# Mutating a helical minibinder against a PaaI family thioesterase

The surface covered by this binder was a stretch of β-sheet and its adjoining loops on a PaaI family thioesterase from Eubacteriales. It offered a mix of nonpolar side chains, hydroxyl groups and charges to an 88-residue helical minibinder. All structures and effects on binding described here were computed, not measured.

Target sequence: MKQILPENRGIEDNLFNAICTRFDELHAHQTFGISLTYMGPGTVGMKMITGQEFTTVQTRLHGGVIAALLDTAMGQAVVSLGKVGTVTLDMSLNYLAPVFLGTELEAEGNVIHAGRSTAVTEANVYDNNGKLVATSRGTFFVTNKPDITGAS

Starting binder: SEEEEDKGIAAMAKAGSVDEVQALLLAYFKAQGMSEKEAKRVSALMDKHEKKLKAFYKSMKKAGKDKKKRNKAYDAYVAELAELWLAQ

Each step mutated the template, meaning the best design up to that point. Mutations were carried forward only where stated.

## Step 1: A31T

The predicted grip of the A31T variant neither tightened nor loosened. Binder Ala31, in helix 2, only grazed target His113, and the larger, more polar threonine did no more.

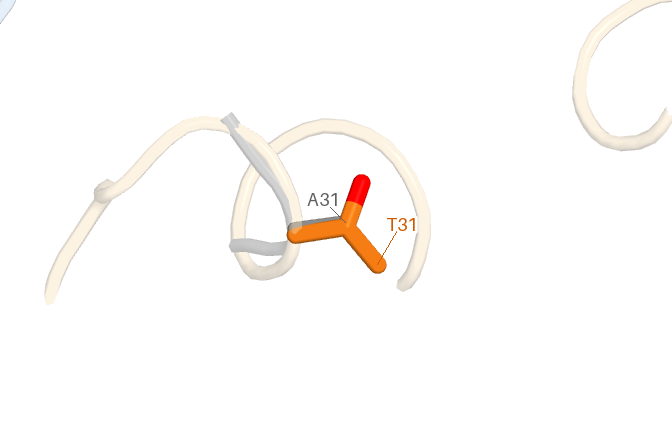
A31T, with the old side chain gray and the new one orange; target residues, otherwise blue, are too distant to be drawn. Throughout, dashed lines are the polar contacts of just the one model drawn; the description keeps to bonds found in a majority of the models.

## Step 2: E38T

The binder bearing E38T was predicted to perform like the template. Glu38, in binder helix 3, hydrogen-bonded to target Thr139 but sat beside another negative charge, target Asp90. Threonine instead bonded to Asp90 and touched target Leu89. Relief of the repulsion may have balanced the lost Thr139 contact.

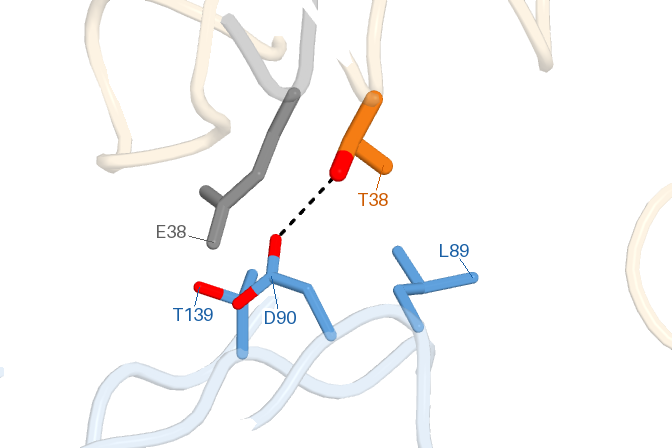
E38T with target Leu89, Asp90 and Thr139.

## Step 3: M34K, E38R and A79Y

With M34K, E38R and A79Y, the modelled association seemed to deteriorate sharply. Binder loop residue Met34 had lain near target Leu89, Val120 and Phe141, Glu38 beside Asp90, and helix 5's Ala79 against target Lys145. No reliable pose emerged. Lysine may have suited that nonpolar patch poorly, but no single mutation could be blamed.

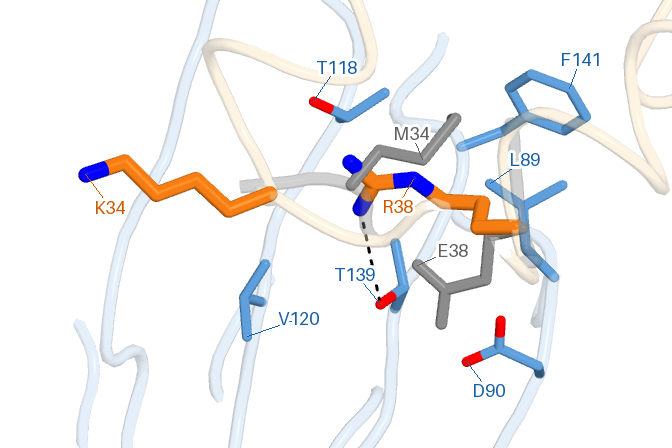
E38R and M34K with target Leu89, Asp90, Thr118, Val120, Thr139 and Phe141.

## Step 4: L86D

Against the template, the L86D variant tied on predicted affinity. Near the end of binder helix 5, aspartate rested on target Val87 as leucine had, although binder Ala79 lost touch with target Lys145. This position apparently did not need a hydrophobe.

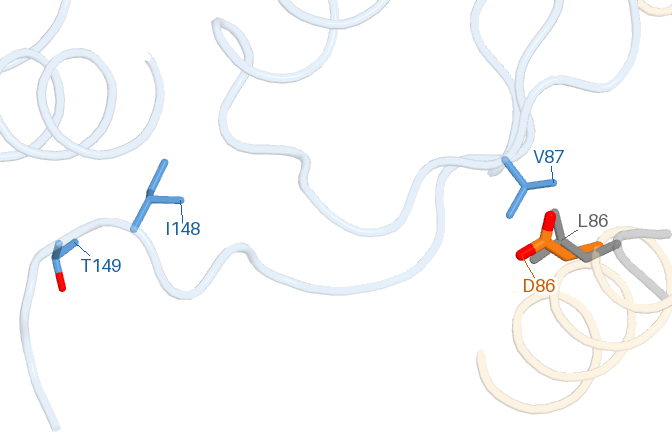
L86D with target Val87, Ile148 and Thr149.

## Step 5: E5K

The computed grip of the E5K variant loosened. Glu5, in binder helix 1, had leaned on target Arg116 and hydrogen-bonded to its backbone. The variant could not be placed with confidence, but lysine plausibly forfeited that bond and repelled the arginine.

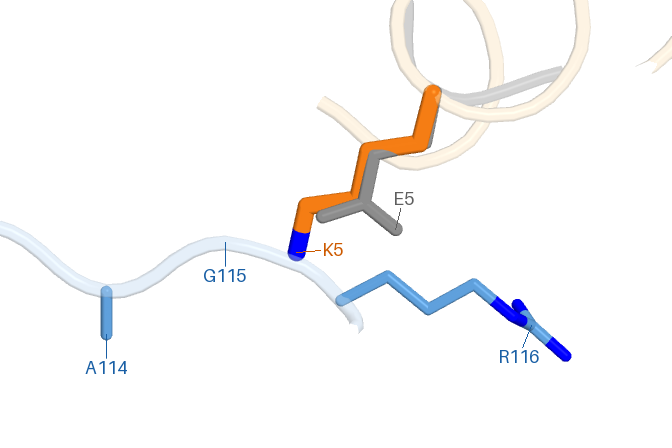
E5K with target Ala114, Gly115 and Arg116.

## Step 6: Y74F, A82V and W85F

The binder bearing Y74F, A82V and W85F underperformed the template in the predictions. Along binder helix 5, Tyr74 had hydrogen-bonded to target Ser117, Ala82 had nestled against target Val87 and Phe141, and Trp85 had bonded to the backbone of target Thr88. The mutations removed hydrogen-bond donors and enlarged residue 82. The pose was uncertain, and their effects could not be separated.

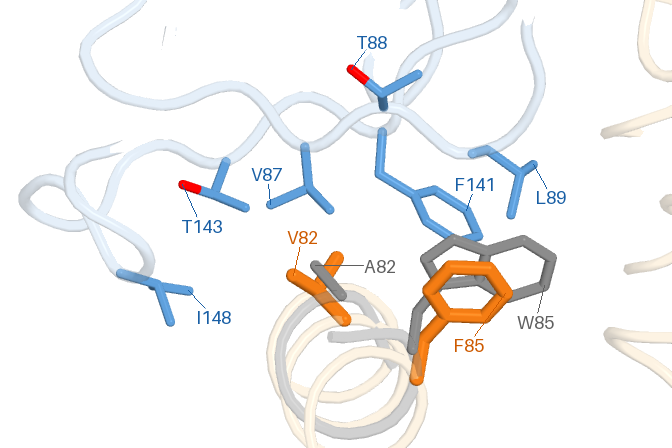
A82V and W85F with target Val87, Thr88, Leu89 and Phe141.

## Step 7: V78E, E83D and W85F

With V78E, E83D and W85F, all in helix 5, the predicted association seemed to weaken. Binder Val78 had covered target Ser117 and Phe141, while Glu83 only brushed target Ile148. Burying a carboxylate or losing Trp85's backbone bond could each have been costly, but there was no dependable pose to check.

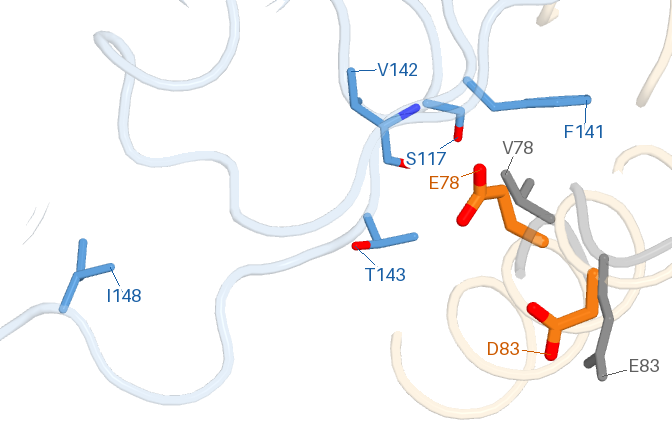
V78E and E83D with target Ser117, Phe141 and Ile148.

## Step 8: F29L, N71V and A76D

Against the template, the variant with F29L, N71V and A76D won on predicted affinity, and all three were carried forward. In helix 2, Phe29 had pressed on target Thr118 and Phe141, whereas leucine only skimmed Ser117 and Thr118. In helix 5, Val71 touched target Arg116 less than asparagine had, and residue 76 had no steady partner before or after.

Elsewhere, binder Glu5 swapped its bond to the Arg116 backbone for a salt bridge, and binder Gln32 shifted a hydrogen bond from Thr118 to Ser117. These rearrangements may have helped, since contacts at the mutated sites did not explain the gain.

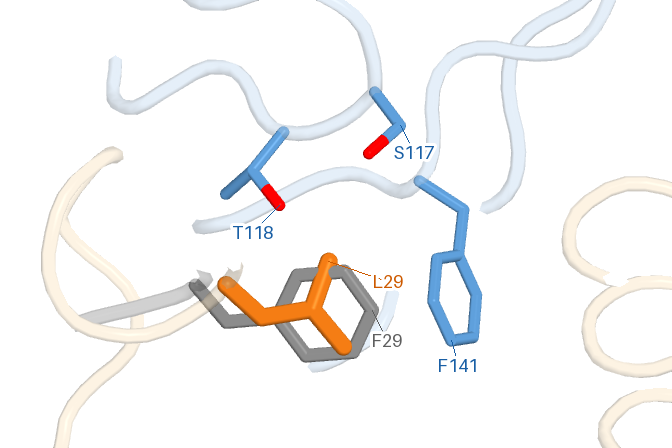
F29L with target Ser117, Thr118 and Phe141.

## Step 9: E38Y, R41F and D76G

The modelled grip of the variant with E38Y, R41F and D76G loosened greatly. The mutations removed Glu38, which had bonded to target Thr139, and Arg41, which had formed a salt bridge with target Asp90. Two aromatic rings may have crowded the sheet, and glycine may have destabilized helix 5, though no convincing pose was available.

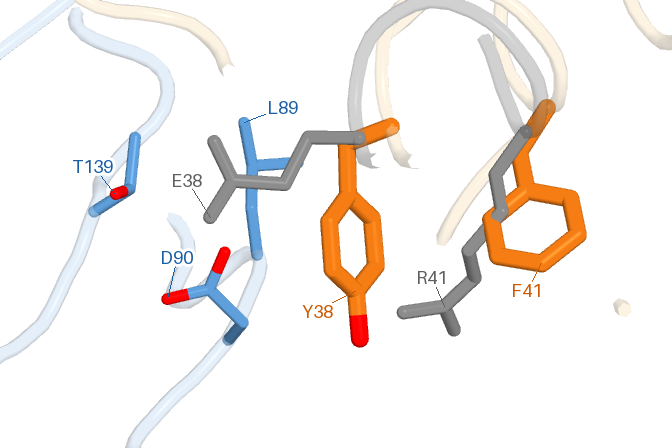
E38Y and R41F with target Leu89, Asp90 and Thr139.

## Step 10: Y74W

The binder bearing Y74W was predicted to underperform the template. Tryptophan kept a hydrogen bond to target Ser117 but lost tyrosine's contact with Arg116. Binder Glu5 also lost its salt bridge, and Gln32 part of its hold on the same target loop, suggesting that the larger ring disturbed the fit.

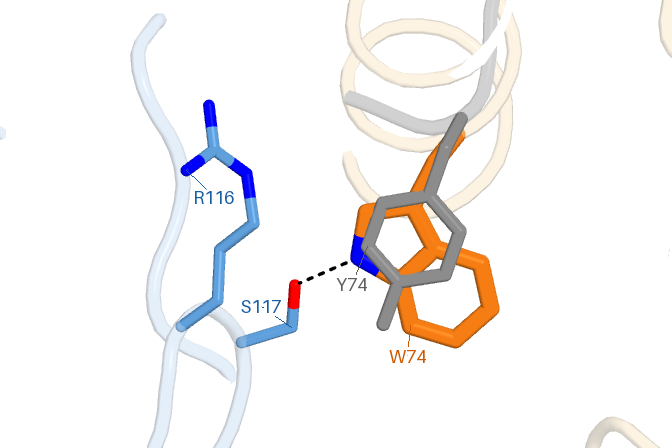
Y74W with target Arg116 and Ser117.

## Step 11: E38N

With E38N, the computed association seemed to hold. Asparagine hydrogen-bonded to target Asp90 but left Thr139. Binder Met34 settled onto target Phe141 while Arg41 lost its salt bridge. As with threonine, removing the charge was not enough for a gain.

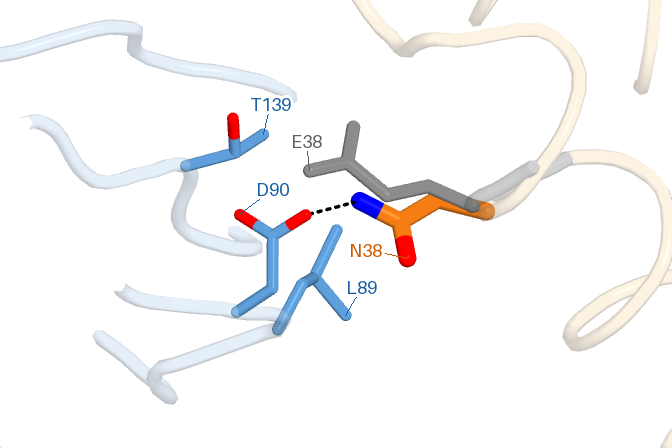
E38N with target Leu89, Asp90 and Thr139.

## Step 12: I9V, Q32A and R41P

Against the template, the variant with I9V, Q32A and R41P lost on predicted affinity. Gln32, in binder helix 2, had bonded to the backbone of target Arg116, Ser117 and Thr118, whereas alanine held only Thr118, through its own backbone. Val9, in helix 1, lost a faint contact with Arg116. Pro41 gave up the bridge to target Asp90 and may have distorted helix 3. Any of these could have contributed.

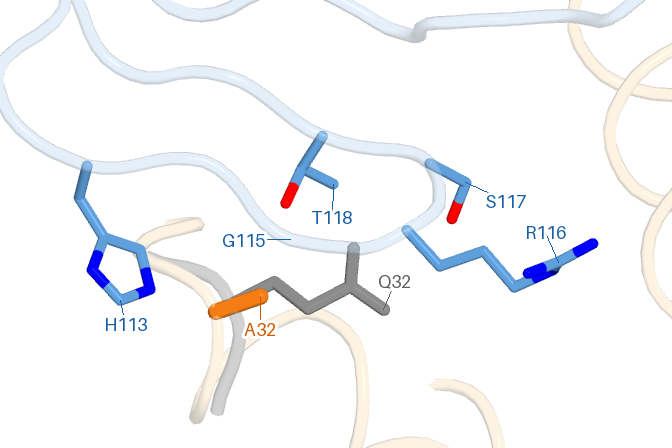
Q32A with target His113, Gly115, Arg116, Ser117 and Thr118.

## Step 13: A82R

The predicted grip of the A82R variant loosened drastically. Alanine's methyl group had sat against target Val87 and Phe141. The variant had no trustworthy pose, probably because a long, charged side chain could not fit that close, nonpolar spot.

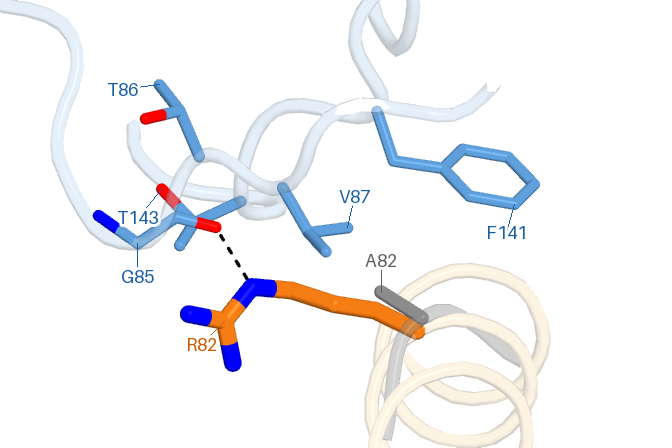
A82R with target Val87, Phe141 and Thr143.

## Step 14: A31K, E38I and E83D

The binder bearing A31K, E38I and E83D performed like the template in the predictions. Lys31 still only grazed target His113, and Asp83 lost a marginal contact with target Lys145. Ile38 lay on target Leu89 and Asp90 but missed Thr139. Binder Leu29, Met34 and Leu81 closed onto target Phe141, while Trp85 left it and Arg41 lost its salt bridge.

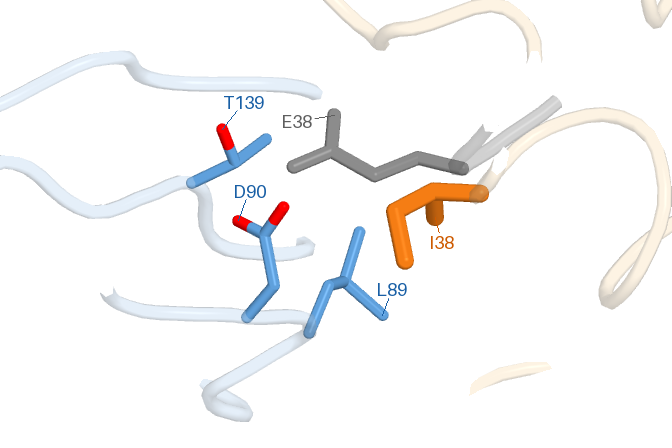
E38I with target Leu89, Asp90 and Thr139.

## Step 15: Q32M

With Q32M, the modelled association seemed to deteriorate. Methionine still touched target Gly115 and made bonds through its own backbone, but its side chain could not replace glutamine's hydrogen bonds along target Arg116 to Thr118. Binder Glu5's salt bridge also disappeared. The amide therefore appeared to matter more than side-chain length.

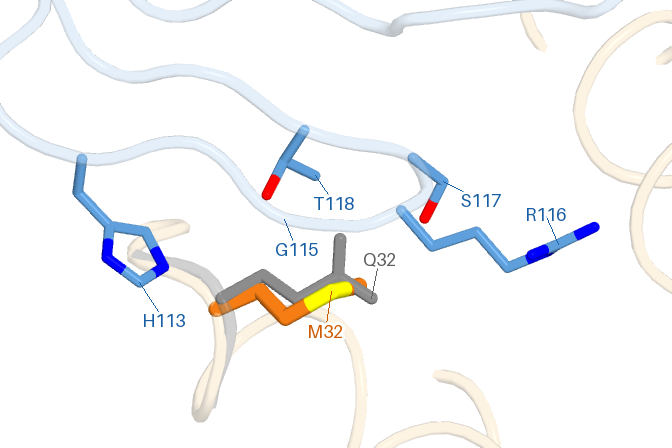
Q32M with target His113, Gly115, Arg116, Ser117 and Thr118.

## Step 16: E38L

Against the template, the E38L variant won on predicted affinity and became the new template. Leucine removed the like-charge pairing with target Asp90 and lay across Leu89, Asp90 and Thr139. The shifts around target Phe141 and the loss of binder Arg41's bridge matched step 14, so they alone did not explain the gain. Unlike threonine, asparagine and isoleucine, leucine shed the charge while still reaching Thr139, which may have made the difference.

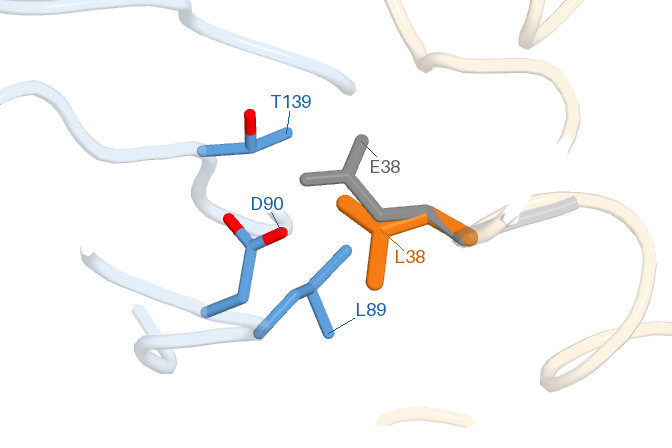
E38L with target Leu89, Asp90 and Thr139.

## Step 17: A82L

The computed grip of the A82L variant loosened greatly. Leucine kept alanine's contacts with target Val87 and Phe141 and added Thr143, but binder Leu81 came off Phe141. Taken with the arginine result, this suggested a size limit, with even nonpolar bulk propping helix 5 away from the sheet.

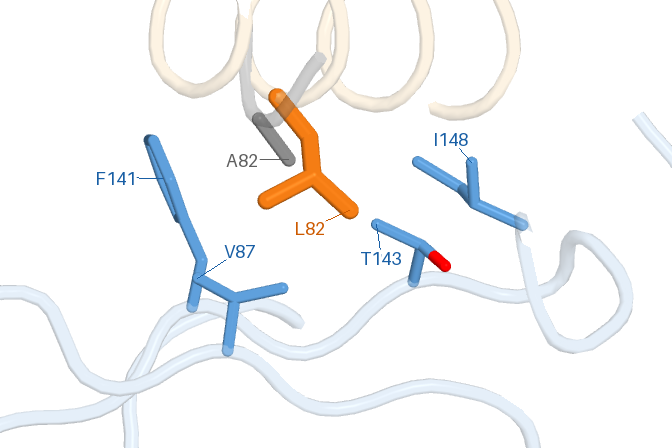
A82L with target Val87, Phe141, Thr143 and Ile148.

## Step 18: K58E

The binder bearing K58E was expected to perform like the template. Neither side chain at this helix 4 position made steady contact with the target, which probably explained why the charge reversal was tolerated.

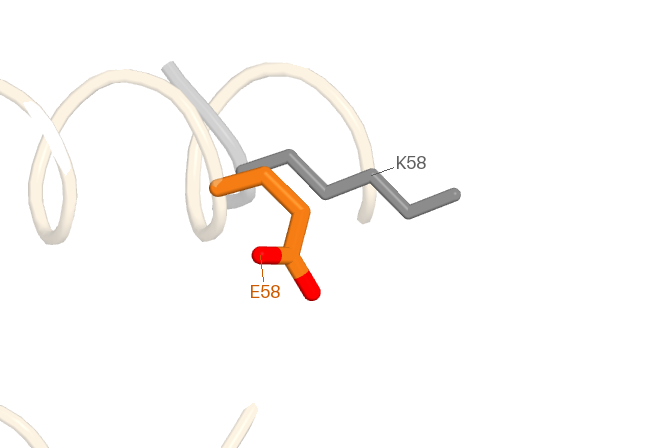
K58E, with no target residue near enough to be drawn.

## Step 19: Y74V

With Y74V, the predicted association seemed to improve, and the mutation was kept. Valine gave up tyrosine's contact with target Arg116 and its hydrogen bond to Ser117, which it now scarcely reached. Binder Tyr28 took over, resting on Ser117 and bonding to it. Binder Glu5 gained contact with target Gly115 but lost its salt bridge, and Gln32 lost bonds to target His113 and Arg116. The smaller side chain may have made room for Tyr28, consistent with bulky tryptophan faring worse.

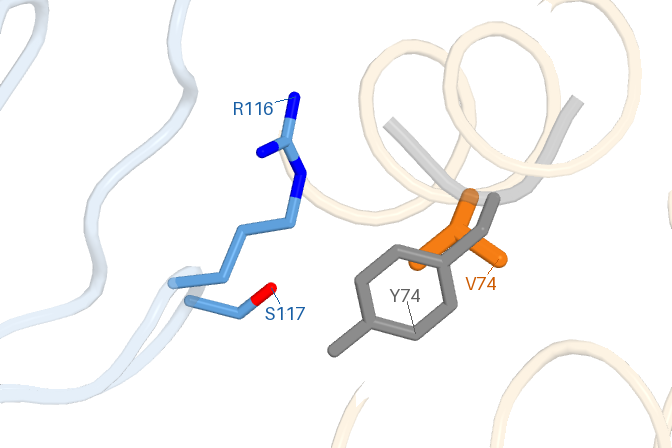
Y74V with target Arg116 and Ser117.

## The final design and what this target wants

The best design carried F29L, E38L, N71V, Y74V and A76D. It was predicted to bind far better than the start, with a confidently modelled interface.

Final binder: SEEEEDKGIAAMAKAGSVDEVQALLLAYLKAQGMSEKLAKRVSALMDKHEKKLKAFYKSMKKAGKDKKKRVKAVDDYVAELAELWLAQ

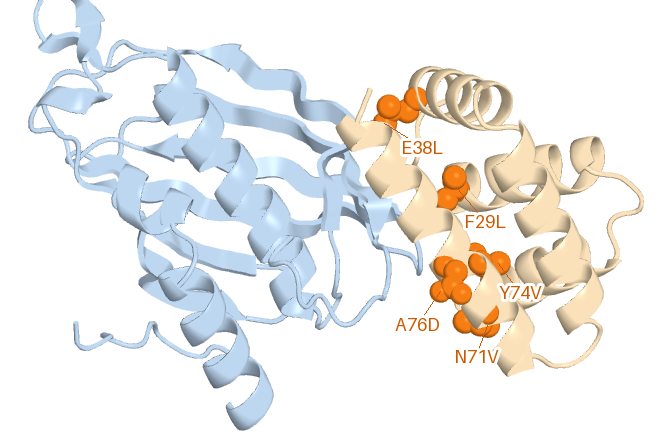
The final complex, with the target pale blue, the binder pale orange and side chains that differ from the start as orange spheres.

The predictions favored nonpolar cover over the target's sheet. Binder Leu29, Met34, Val42, Val78, Leu81 and Ala82 surrounded target Phe141, while Trp85 lay on target Leu89 and bonded to its backbone. Binder position 82 did best as a small alanine, and position 38 as a leucine spanning target Leu89, Asp90 and Thr139.

At the target's loops, they favored polar partners. Binder Gln32 supplied an amide for the backbone of target Ser117 and Thr118, and Tyr28 bonded to Ser117 once position 74 was small. Acidic binder residues met the target's basic ones, with Glu5 and Asp75 at Arg116 and Asp76 at Lys145, although neither aspartate was tested alone.

The predictions argued against bulk at binder position 82, tryptophan at 74, lysine at 5 and loss of the amide at 32. Charges at 34 and 78 and phenylalanine at 85 looked risky, but appeared only in combinations. Positions 31, 58 and 86 tolerated the substitutions tried.